The starting design was a helical minibinder of 81 residues, modelled against dolichol monophosphate mannose synthase from Enterobacteriaceae (the target sequence may represent a single domain). All structures and binding outcomes here are predictions, with no laboratory measurements behind them.

Starting binder: MEMVLAAVRIIAMSIVLAVDTEDENEESFDSLLLYVRDEVKPNFKSEESLDAFMMRVAAIADEYHKIFEEKMRRKALENNQ

Target: MTNKDKILYFILKTPIPCRTSDIAVHFGLTAYQARYYLLCLEKEGKISRSPLRRGTPVLWKAEEHEKPWGSH

Co-folded model of the target and the binder:
Amino acid sequence: MTNKDKILYFILKTPIPCRTSDIAVHFGLTAYQARYYLLCLEKEGKISRSPLRRGTPVLWKAEEHEKPWGSH
Amino acid sequence: MEMVLAAVRIIAMSIVLAVDTEDENEESFDSLLLYVRDEVKPNFKSEESLDAFMMRVAAIADEYHKIFEEKMRRKALENNQ
């Protein structure tokens, strides 16, 4: 299982949206390394980022279609 | 490989130059990372090897970014403007 797949699973199982720093710490990555995987997942349509707000960190959450068994 | 290392260094320097010119648009950095990935992708046989390359790019960019942040912090303290 790739790091990208592991990161997606982590986001899917996490009930609240994740910061880039949360991913970096959990997987032992630098900030830009974690951001790279998150950007790839976003480009693939699997996660989305929160709306930009000044002074708030970007939050990442799984897209609804990535939760086939959790759509109750 | 020497070609891989040269590309990584050039790419990392391009990221730092964008920050140094005060082009602070996060979308610019995001677009650069994805652009580089797409440009180098044909040179790699697997996603794992491509991602390993991009991990090196990202790590070096983090190093340059820290240097830039330290310079900006020092500049702010000296000028107090």

The binder laid its second and third helices against a mostly helical patch of the target. From helix 2, Glu26 and Asp30 formed salt bridges with target Arg35, Leu33 and Leu34 rested on target Leu39, and Arg37 reached target Tyr36. Helix 3 ran from Glu47, beside target Lys4, past target Tyr37, Tyr36 and Gln33, to a cluster of contacts around target Tyr32. Each variant was made from the current lead, the best binder so far, and compared with it.

## Variant 1: D62N

Binder Asp62, in helix 3, lay against target Thr30 and Tyr32, hydrogen bonding to the threonine and to the tyrosine's backbone. Changing it to asparagine left predicted affinity about the same. Asn62 kept all these contacts, which suggests that a neutral amide could do the work of the charged carboxylate.

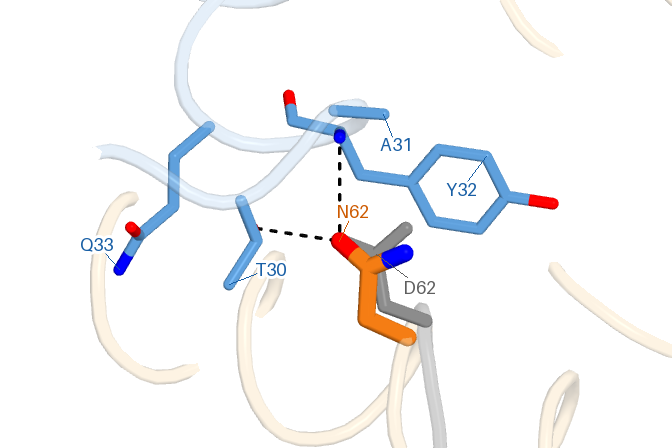
D62N beside target Thr30 and Tyr32, with the old side chain in gray, the new one in orange and target residues in blue. Only one of the repeated predictions is pictured each time, with dashes for its possible hydrogen bonds; the text goes by what most predictions agree on, which may be fewer bonds.

## Variant 2: E47R

Binder Glu47 formed a salt bridge with target Lys4 but also sat near the negative charge of target Glu44. The calculation was indifferent to reversing its charge. Arg47 paired with target Glu44 and faced the positive Lys4, apparently trading one mixture of attraction and repulsion for another. Binder Arg37 also lost its hydrogen bond to target Tyr36.

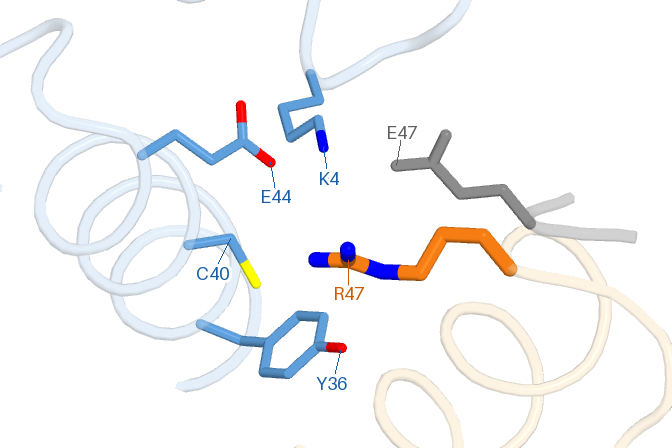
E47R with target Lys4 and Glu44.

## Variant 3: E26P

Proline replaced binder Glu26, a salt-bridge partner of target Arg35. The predicted effect was neutral. Pro26 only grazed the arginine, while binder Glu27 gained contact with target Leu52. Either the bridge contributed little or the new contact offset its loss.

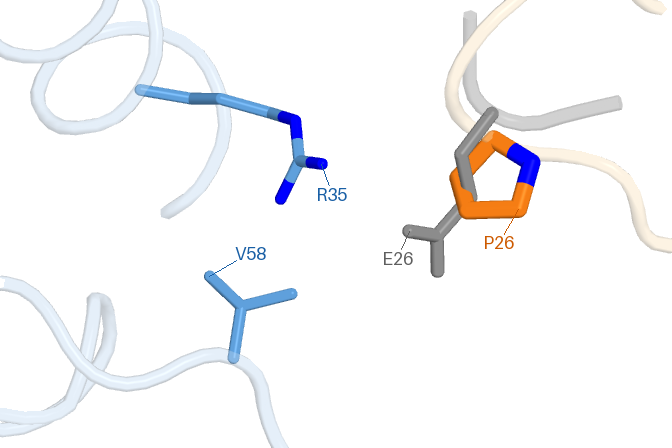
E26P near target Arg35 and Val58.

## Variant 4: E26D+F29W

This pair shortened binder Glu26, which reached target Arg35, and enlarged binder Phe29, which just brushed target Tyr32. By the score, the variant was level with the starting design, which remained the current lead. Asp26 had no lasting target contact, whereas Trp29 settled against the tyrosine. The two effects may have cancelled, or both may have been small.

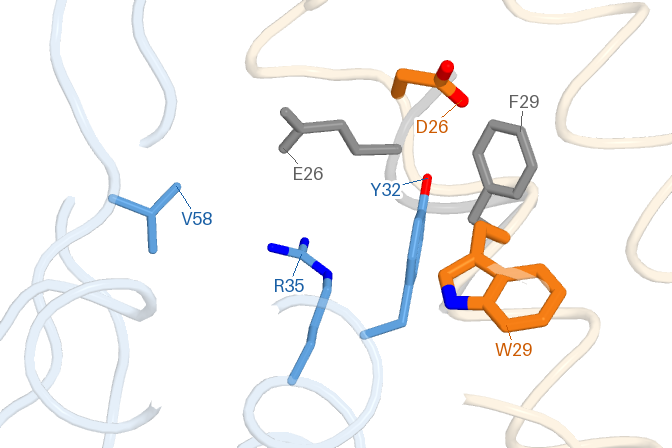
E26D+F29W with target Tyr32, Arg35 and Val58.

## Variant 5: E2N+D51N

Two binder acids became asparagines: Glu2, in helix 1, had no steady partner on the target, while Asp51, in helix 3, touched target Tyr36 and Tyr37 and hydrogen bonded to the former. Predicted affinity increased, and this variant became the current lead.

Asn51 kept the same contacts, Asn2 remained off the interface, and binder Arg37 lost its hydrogen bond to target Tyr36. The contacts therefore did not explain the gain. An amide may be cheaper than a carboxylate to bury against aromatic rings, but neither change was tested alone.

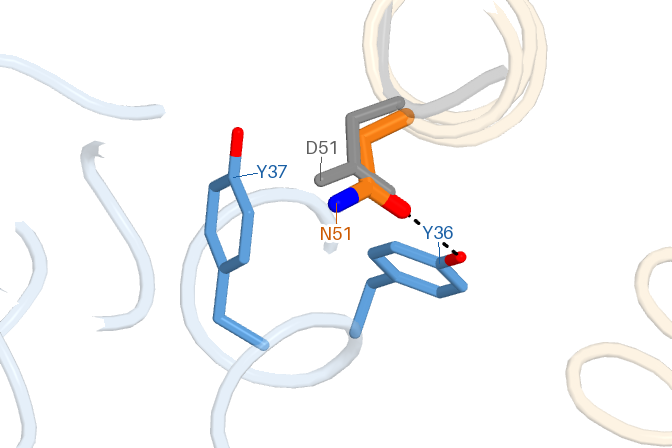
D51N against target Tyr36 and Tyr37.

## Variant 6: N43S

Binder Asn43, in helix 2, made no consistent contact with the target. Serine there was expected neither to help nor to hurt. Ser43 also stayed clear of the target, and although binder Asn51 lost its packing against target Tyr36, no cost was evident.

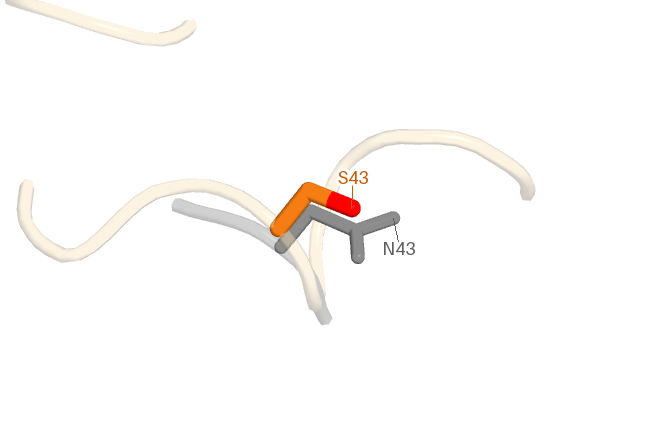
N43S, with no target residue near enough to be drawn.

## Variant 7: A59G

Glycine replaced binder Ala59, a helix 3 residue in glancing contact with target Gln33. Predicted affinity held steady. Gly59 still skimmed the glutamine, so the missing methyl group had probably added little.

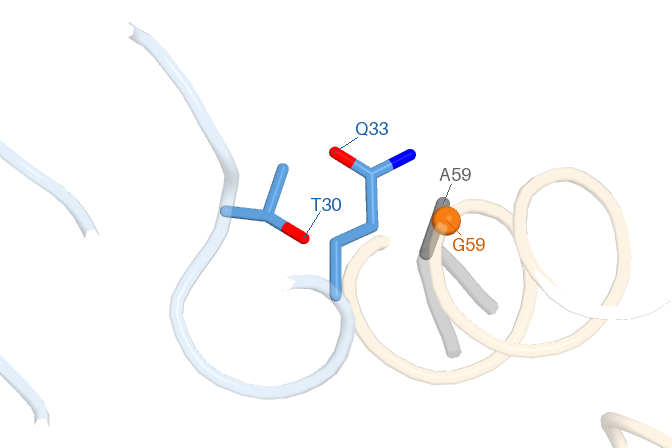
A59G near target Thr30 and Gln33.

## Variant 8: D62L

Leucine took the place of binder Asp62, which hydrogen bonded to target Thr30 and the backbone of target Tyr32. The predicted effect was negative, and the change was dropped. Leu62 touched both residues but made neither hydrogen bond. Since asparagine had been tolerated, the likely requirement was a polar group, charged or not. Covering a target's polar atoms without offering them a partner is generally costly.

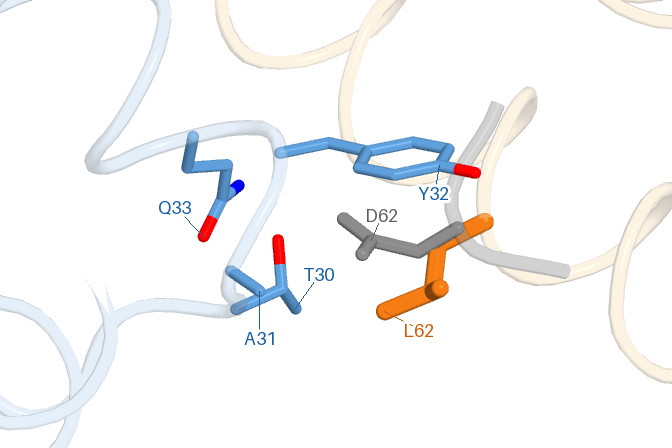
D62L beside target Thr30 and Tyr32.

## Variant 9: L33F+A58H

Rings were introduced at binder Leu33, which lay on target Tyr36 and Leu39, and at binder Ala58, which nestled against target Tyr32 and Gln33. The calculation strongly disfavored the pair. No reliable bound arrangement emerged, so new contacts could not be assigned. Crowding in the middle of the interface was a plausible cause, though either change could have been responsible.

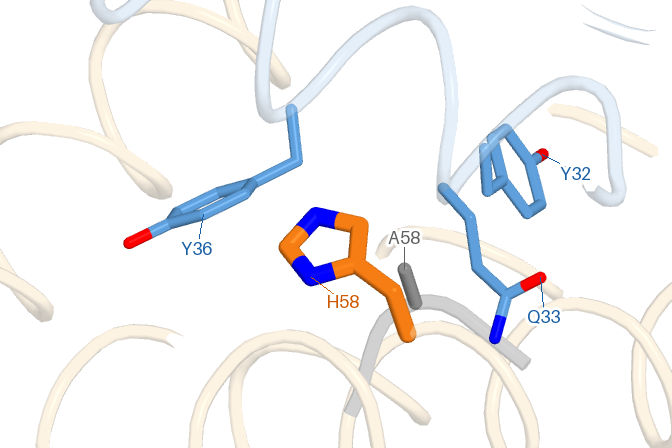
A58H with target Tyr32, Gln33 and Tyr36.

## Variant 10: F29W

In the current lead, binder Phe29 rested against target Tyr32. Tryptophan, now introduced alone, made no appreciable difference to predicted affinity. Trp29 met the same tyrosine, while binder Leu33 lost its packing against target Tyr36. The larger ring seemed to fit without offering a net advantage.

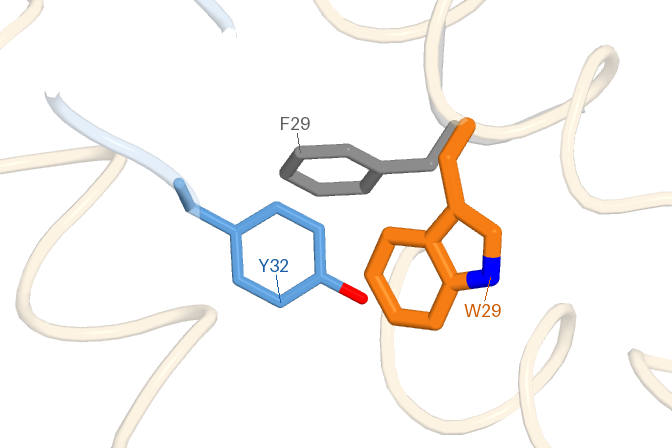
F29W next to target Tyr32.

## Variant 11: E39Q+A59G

Binder Glu39, in helix 2 and without a regular target partner, became glutamine, and Ala59, at the edge of target Gln33, again became glycine. The result was a tie by the score. Gln39 stayed off the interface, Gly59 lightly touched target Thr30 and Gln33, and binder His65 lost contact with target Tyr32. That histidine contact thus appeared dispensable.

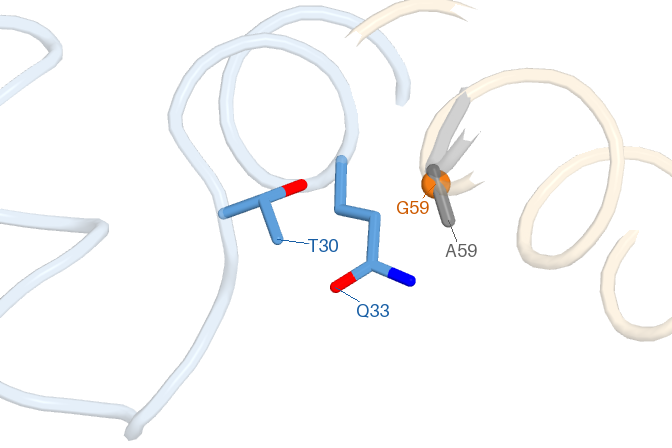
A59G shown with target Thr30 and Gln33.

## Variant 12: E47D

Binder Glu47, bridged to target Lys4 and close to target Glu44, was shortened by one carbon. Predicted affinity was essentially unchanged. Asp47 no longer engaged the target, so an attraction and a repulsion may have disappeared together. Binder Asn51 also lost its hydrogen bond and packing with target Tyr36, without an apparent penalty.

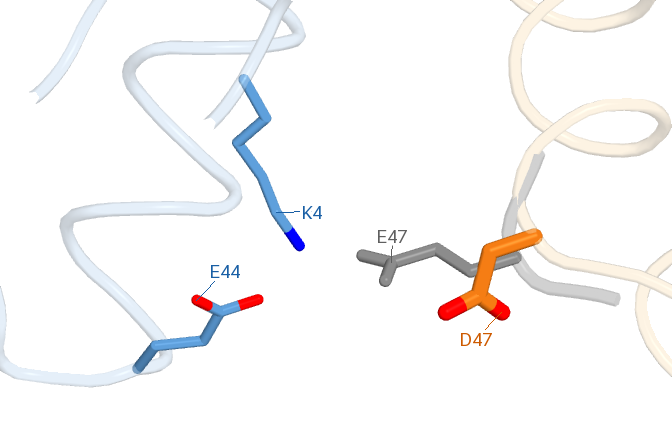
E47D with target Lys4 and Glu44.

## Variant 13: E27Q

Binder Glu27, in helix 2, made only marginal contact with target Leu52. Its conversion to glutamine was neither favored nor disfavored by the calculation. Gln27 had no persistent target contact, consistent with a peripheral position where charge mattered little.

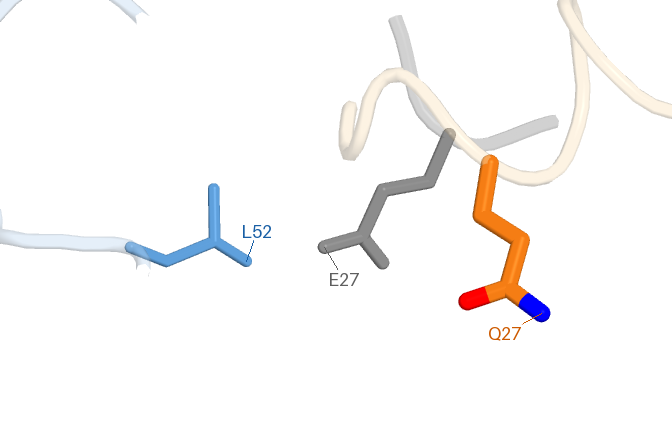
E27Q near target Leu52.

## Variant 14: E27Q+N51D

The same change near target Leu52 was combined with a return to aspartate at binder Asn51, which hydrogen bonded to target Tyr36 and touched Tyr37. The predicted effect was neutral, so the current lead kept Asn51.

Gln27 again lacked a partner, and Asp51 preserved the tyrosine contacts. Binder Arg37 regained its hydrogen bond to target Tyr36 but came near the like charge of target Lys4. Because this reversal carried no clear cost, the gain in variant 5 could not safely be credited to D51N alone.

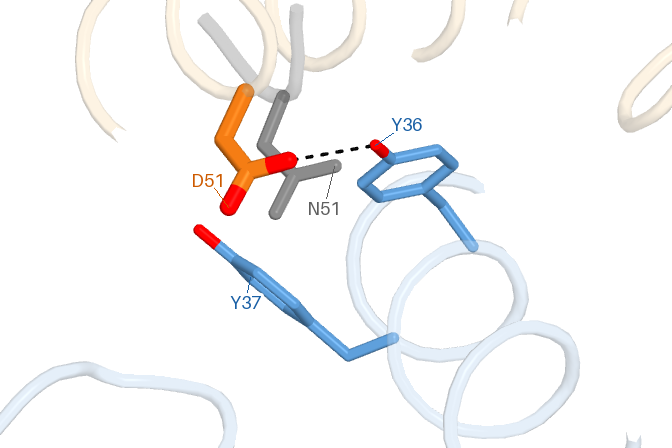
N51D against target Tyr36 and Tyr37.

## Variant 15: R37E+D62I

Binder Arg37, lying on target Tyr36 and Cys40 near target Lys43, became glutamate. Binder Asp62, the hydrogen-bond partner of target Thr30 and Tyr32, became isoleucine. Predicted affinity decreased sharply, and the binder could not be placed on the target with confidence. Isoleucine presumably shared leucine's inability to make the polar contacts at position 62, but the part played by the charge reversal could not be separated.

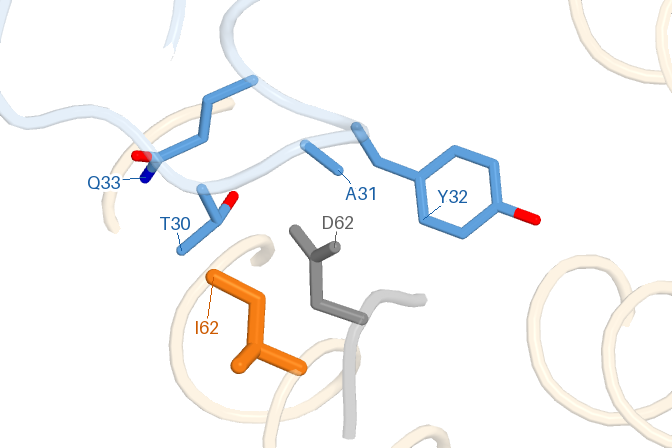
D62I near target Thr30 and Tyr32, with the variant laid onto the earlier design's pose.

## Variant 16: A61V

Binder Ala61, in helix 3, presented its methyl group to target Tyr32. Valine there was superior by the score and was carried forward in the current lead.

Val61 lay against the same ring, and the neighboring contacts shifted. Binder Leu33 gained packing with target Tyr32, as did binder Asp30 with target Arg35. Meanwhile, binder Leu33 and Leu34 came away from target Leu39, and binder Glu26 lost its salt bridge. Fuller nonpolar coverage of the tyrosine probably outweighed those losses.

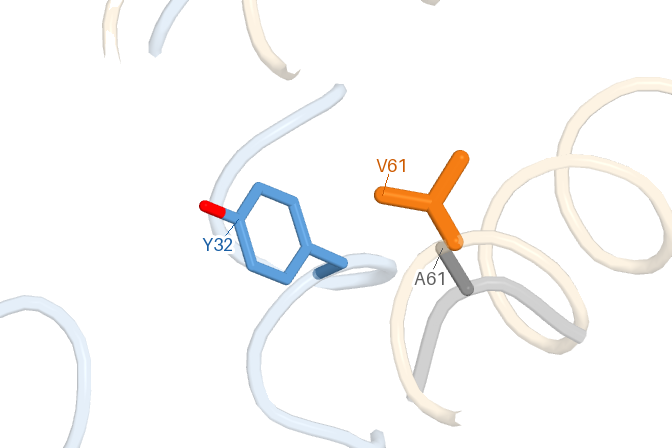
A61V next to target Tyr32.

## Variant 17: E22A+N25A

Alanines replaced binder Glu22 and Asn25, two helix 2 residues with no sustained target contact. The predicted effect was positive, and both changes entered the current lead.

Neither alanine engaged the target, but binder Glu26 now lay against target Arg35 and restored their salt bridge. Packing was lost between binder Leu33 and target Tyr32, binder Glu48 and target Thr2, and binder Asn51 and target Tyr36. Alanine favors helices, so the pair may have steadied the segment leading into Glu26, although their separate contributions were unknown.

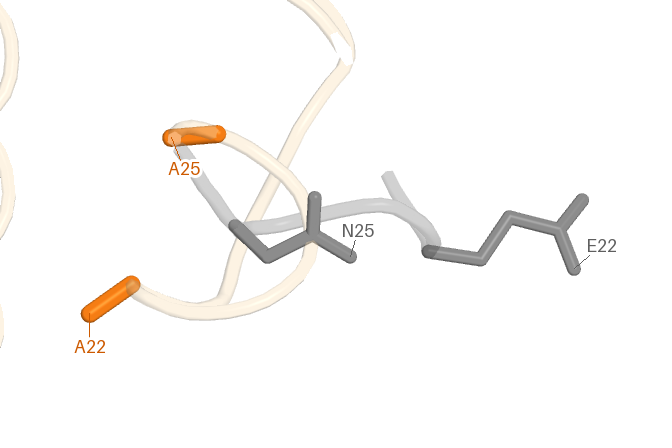
E22A+N25A, with the earlier binder laid onto the variant's pose and no target residue close enough to be drawn.

## Variant 18: E26Y+A58N

Tyrosine replaced binder Glu26, the partner of target Arg35, and asparagine replaced binder Ala58, which sat against target Tyr32 and Gln33. This combination was expected to hurt binding greatly and was discarded.

Tyr26 touched the arginine without a salt bridge. Asn58 contacted target Tyr32 and hydrogen bonded to its backbone, but left Gln33. Binder Phe29, Asp30 and Leu33 lost packing with target Tyr32, Arg35 and Tyr36, respectively, and new polar contacts, including a bridge from binder Asp38 to target Lys43, did not compensate. Position 26 had tolerated other changes, whereas both variants enlarging Ala58 fared badly. This pointed to crowding at position 58 without proving it.

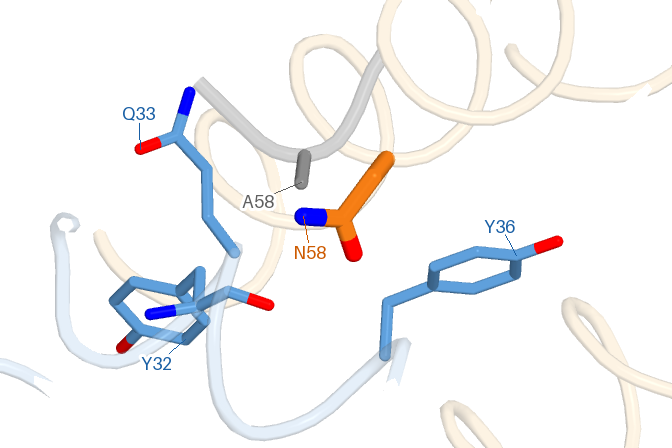
A58N with target Tyr32, Gln33 and Tyr36.

## Variant 19: D30N

Binder Asp30 lay against target Arg35 and Leu39 and formed a salt bridge with the arginine. With asparagine there, predicted affinity stayed about the same, and the current lead was retained. Asn30 kept the packing without the bridge, while binder Leu34 regained target Leu39, which may have made up for the lost charge pair.

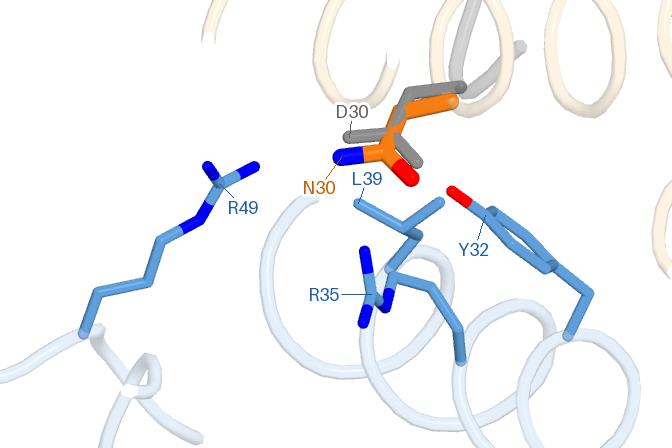
D30N among target Tyr32, Arg35, Leu39 and Arg49.

## The resulting design and its interface

The best design overall was variant 17, carrying E2N+E22A+N25A+D51N+A61V. It was far superior to the starting design by the score, and its interface was predicted with confidence.

Final binder: MNMVLAAVRIIAMSIVLAVDTADEAEESFDSLLLYVRDEVKPNFKSEESLNAFMMRVAAIVDEYHKIFEEKMRRKALENNQ

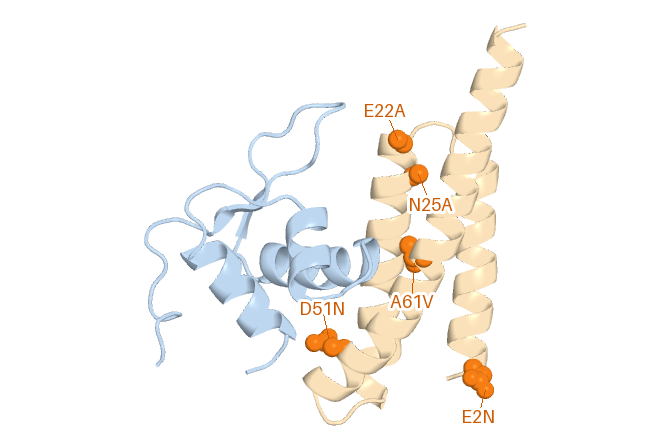
The whole final complex, with the target in pale blue, the binder in pale orange and side chains that differ from the start as orange spheres.

The predictions favored a binder that fitted closely around the target's tyrosines. Binder Phe29, Ala58, Val61, Asp62 and His65 surrounded target Tyr32, while binder Leu33, Arg37, Asn51, Met54 and Met55 together covered target Tyr36 and Tyr37. The clearest preferences, drawn from single changes, were for valine over alanine at binder position 61 and for a hydrogen-bonding aspartate or asparagine at 62. Either phenylalanine or tryptophan suited position 29, and helix-forming alanines at 22 and 25 were favored as a pair.

The salt bridges from binder positions 26, 30 and 47 could each be given up or rearranged at little predicted cost. The calculations argued against a nonpolar side chain at 62 and, on the less certain evidence of paired changes, against extra bulk at 33 or an acid at 37. With the same caution, they favored keeping binder position 58 as small as alanine.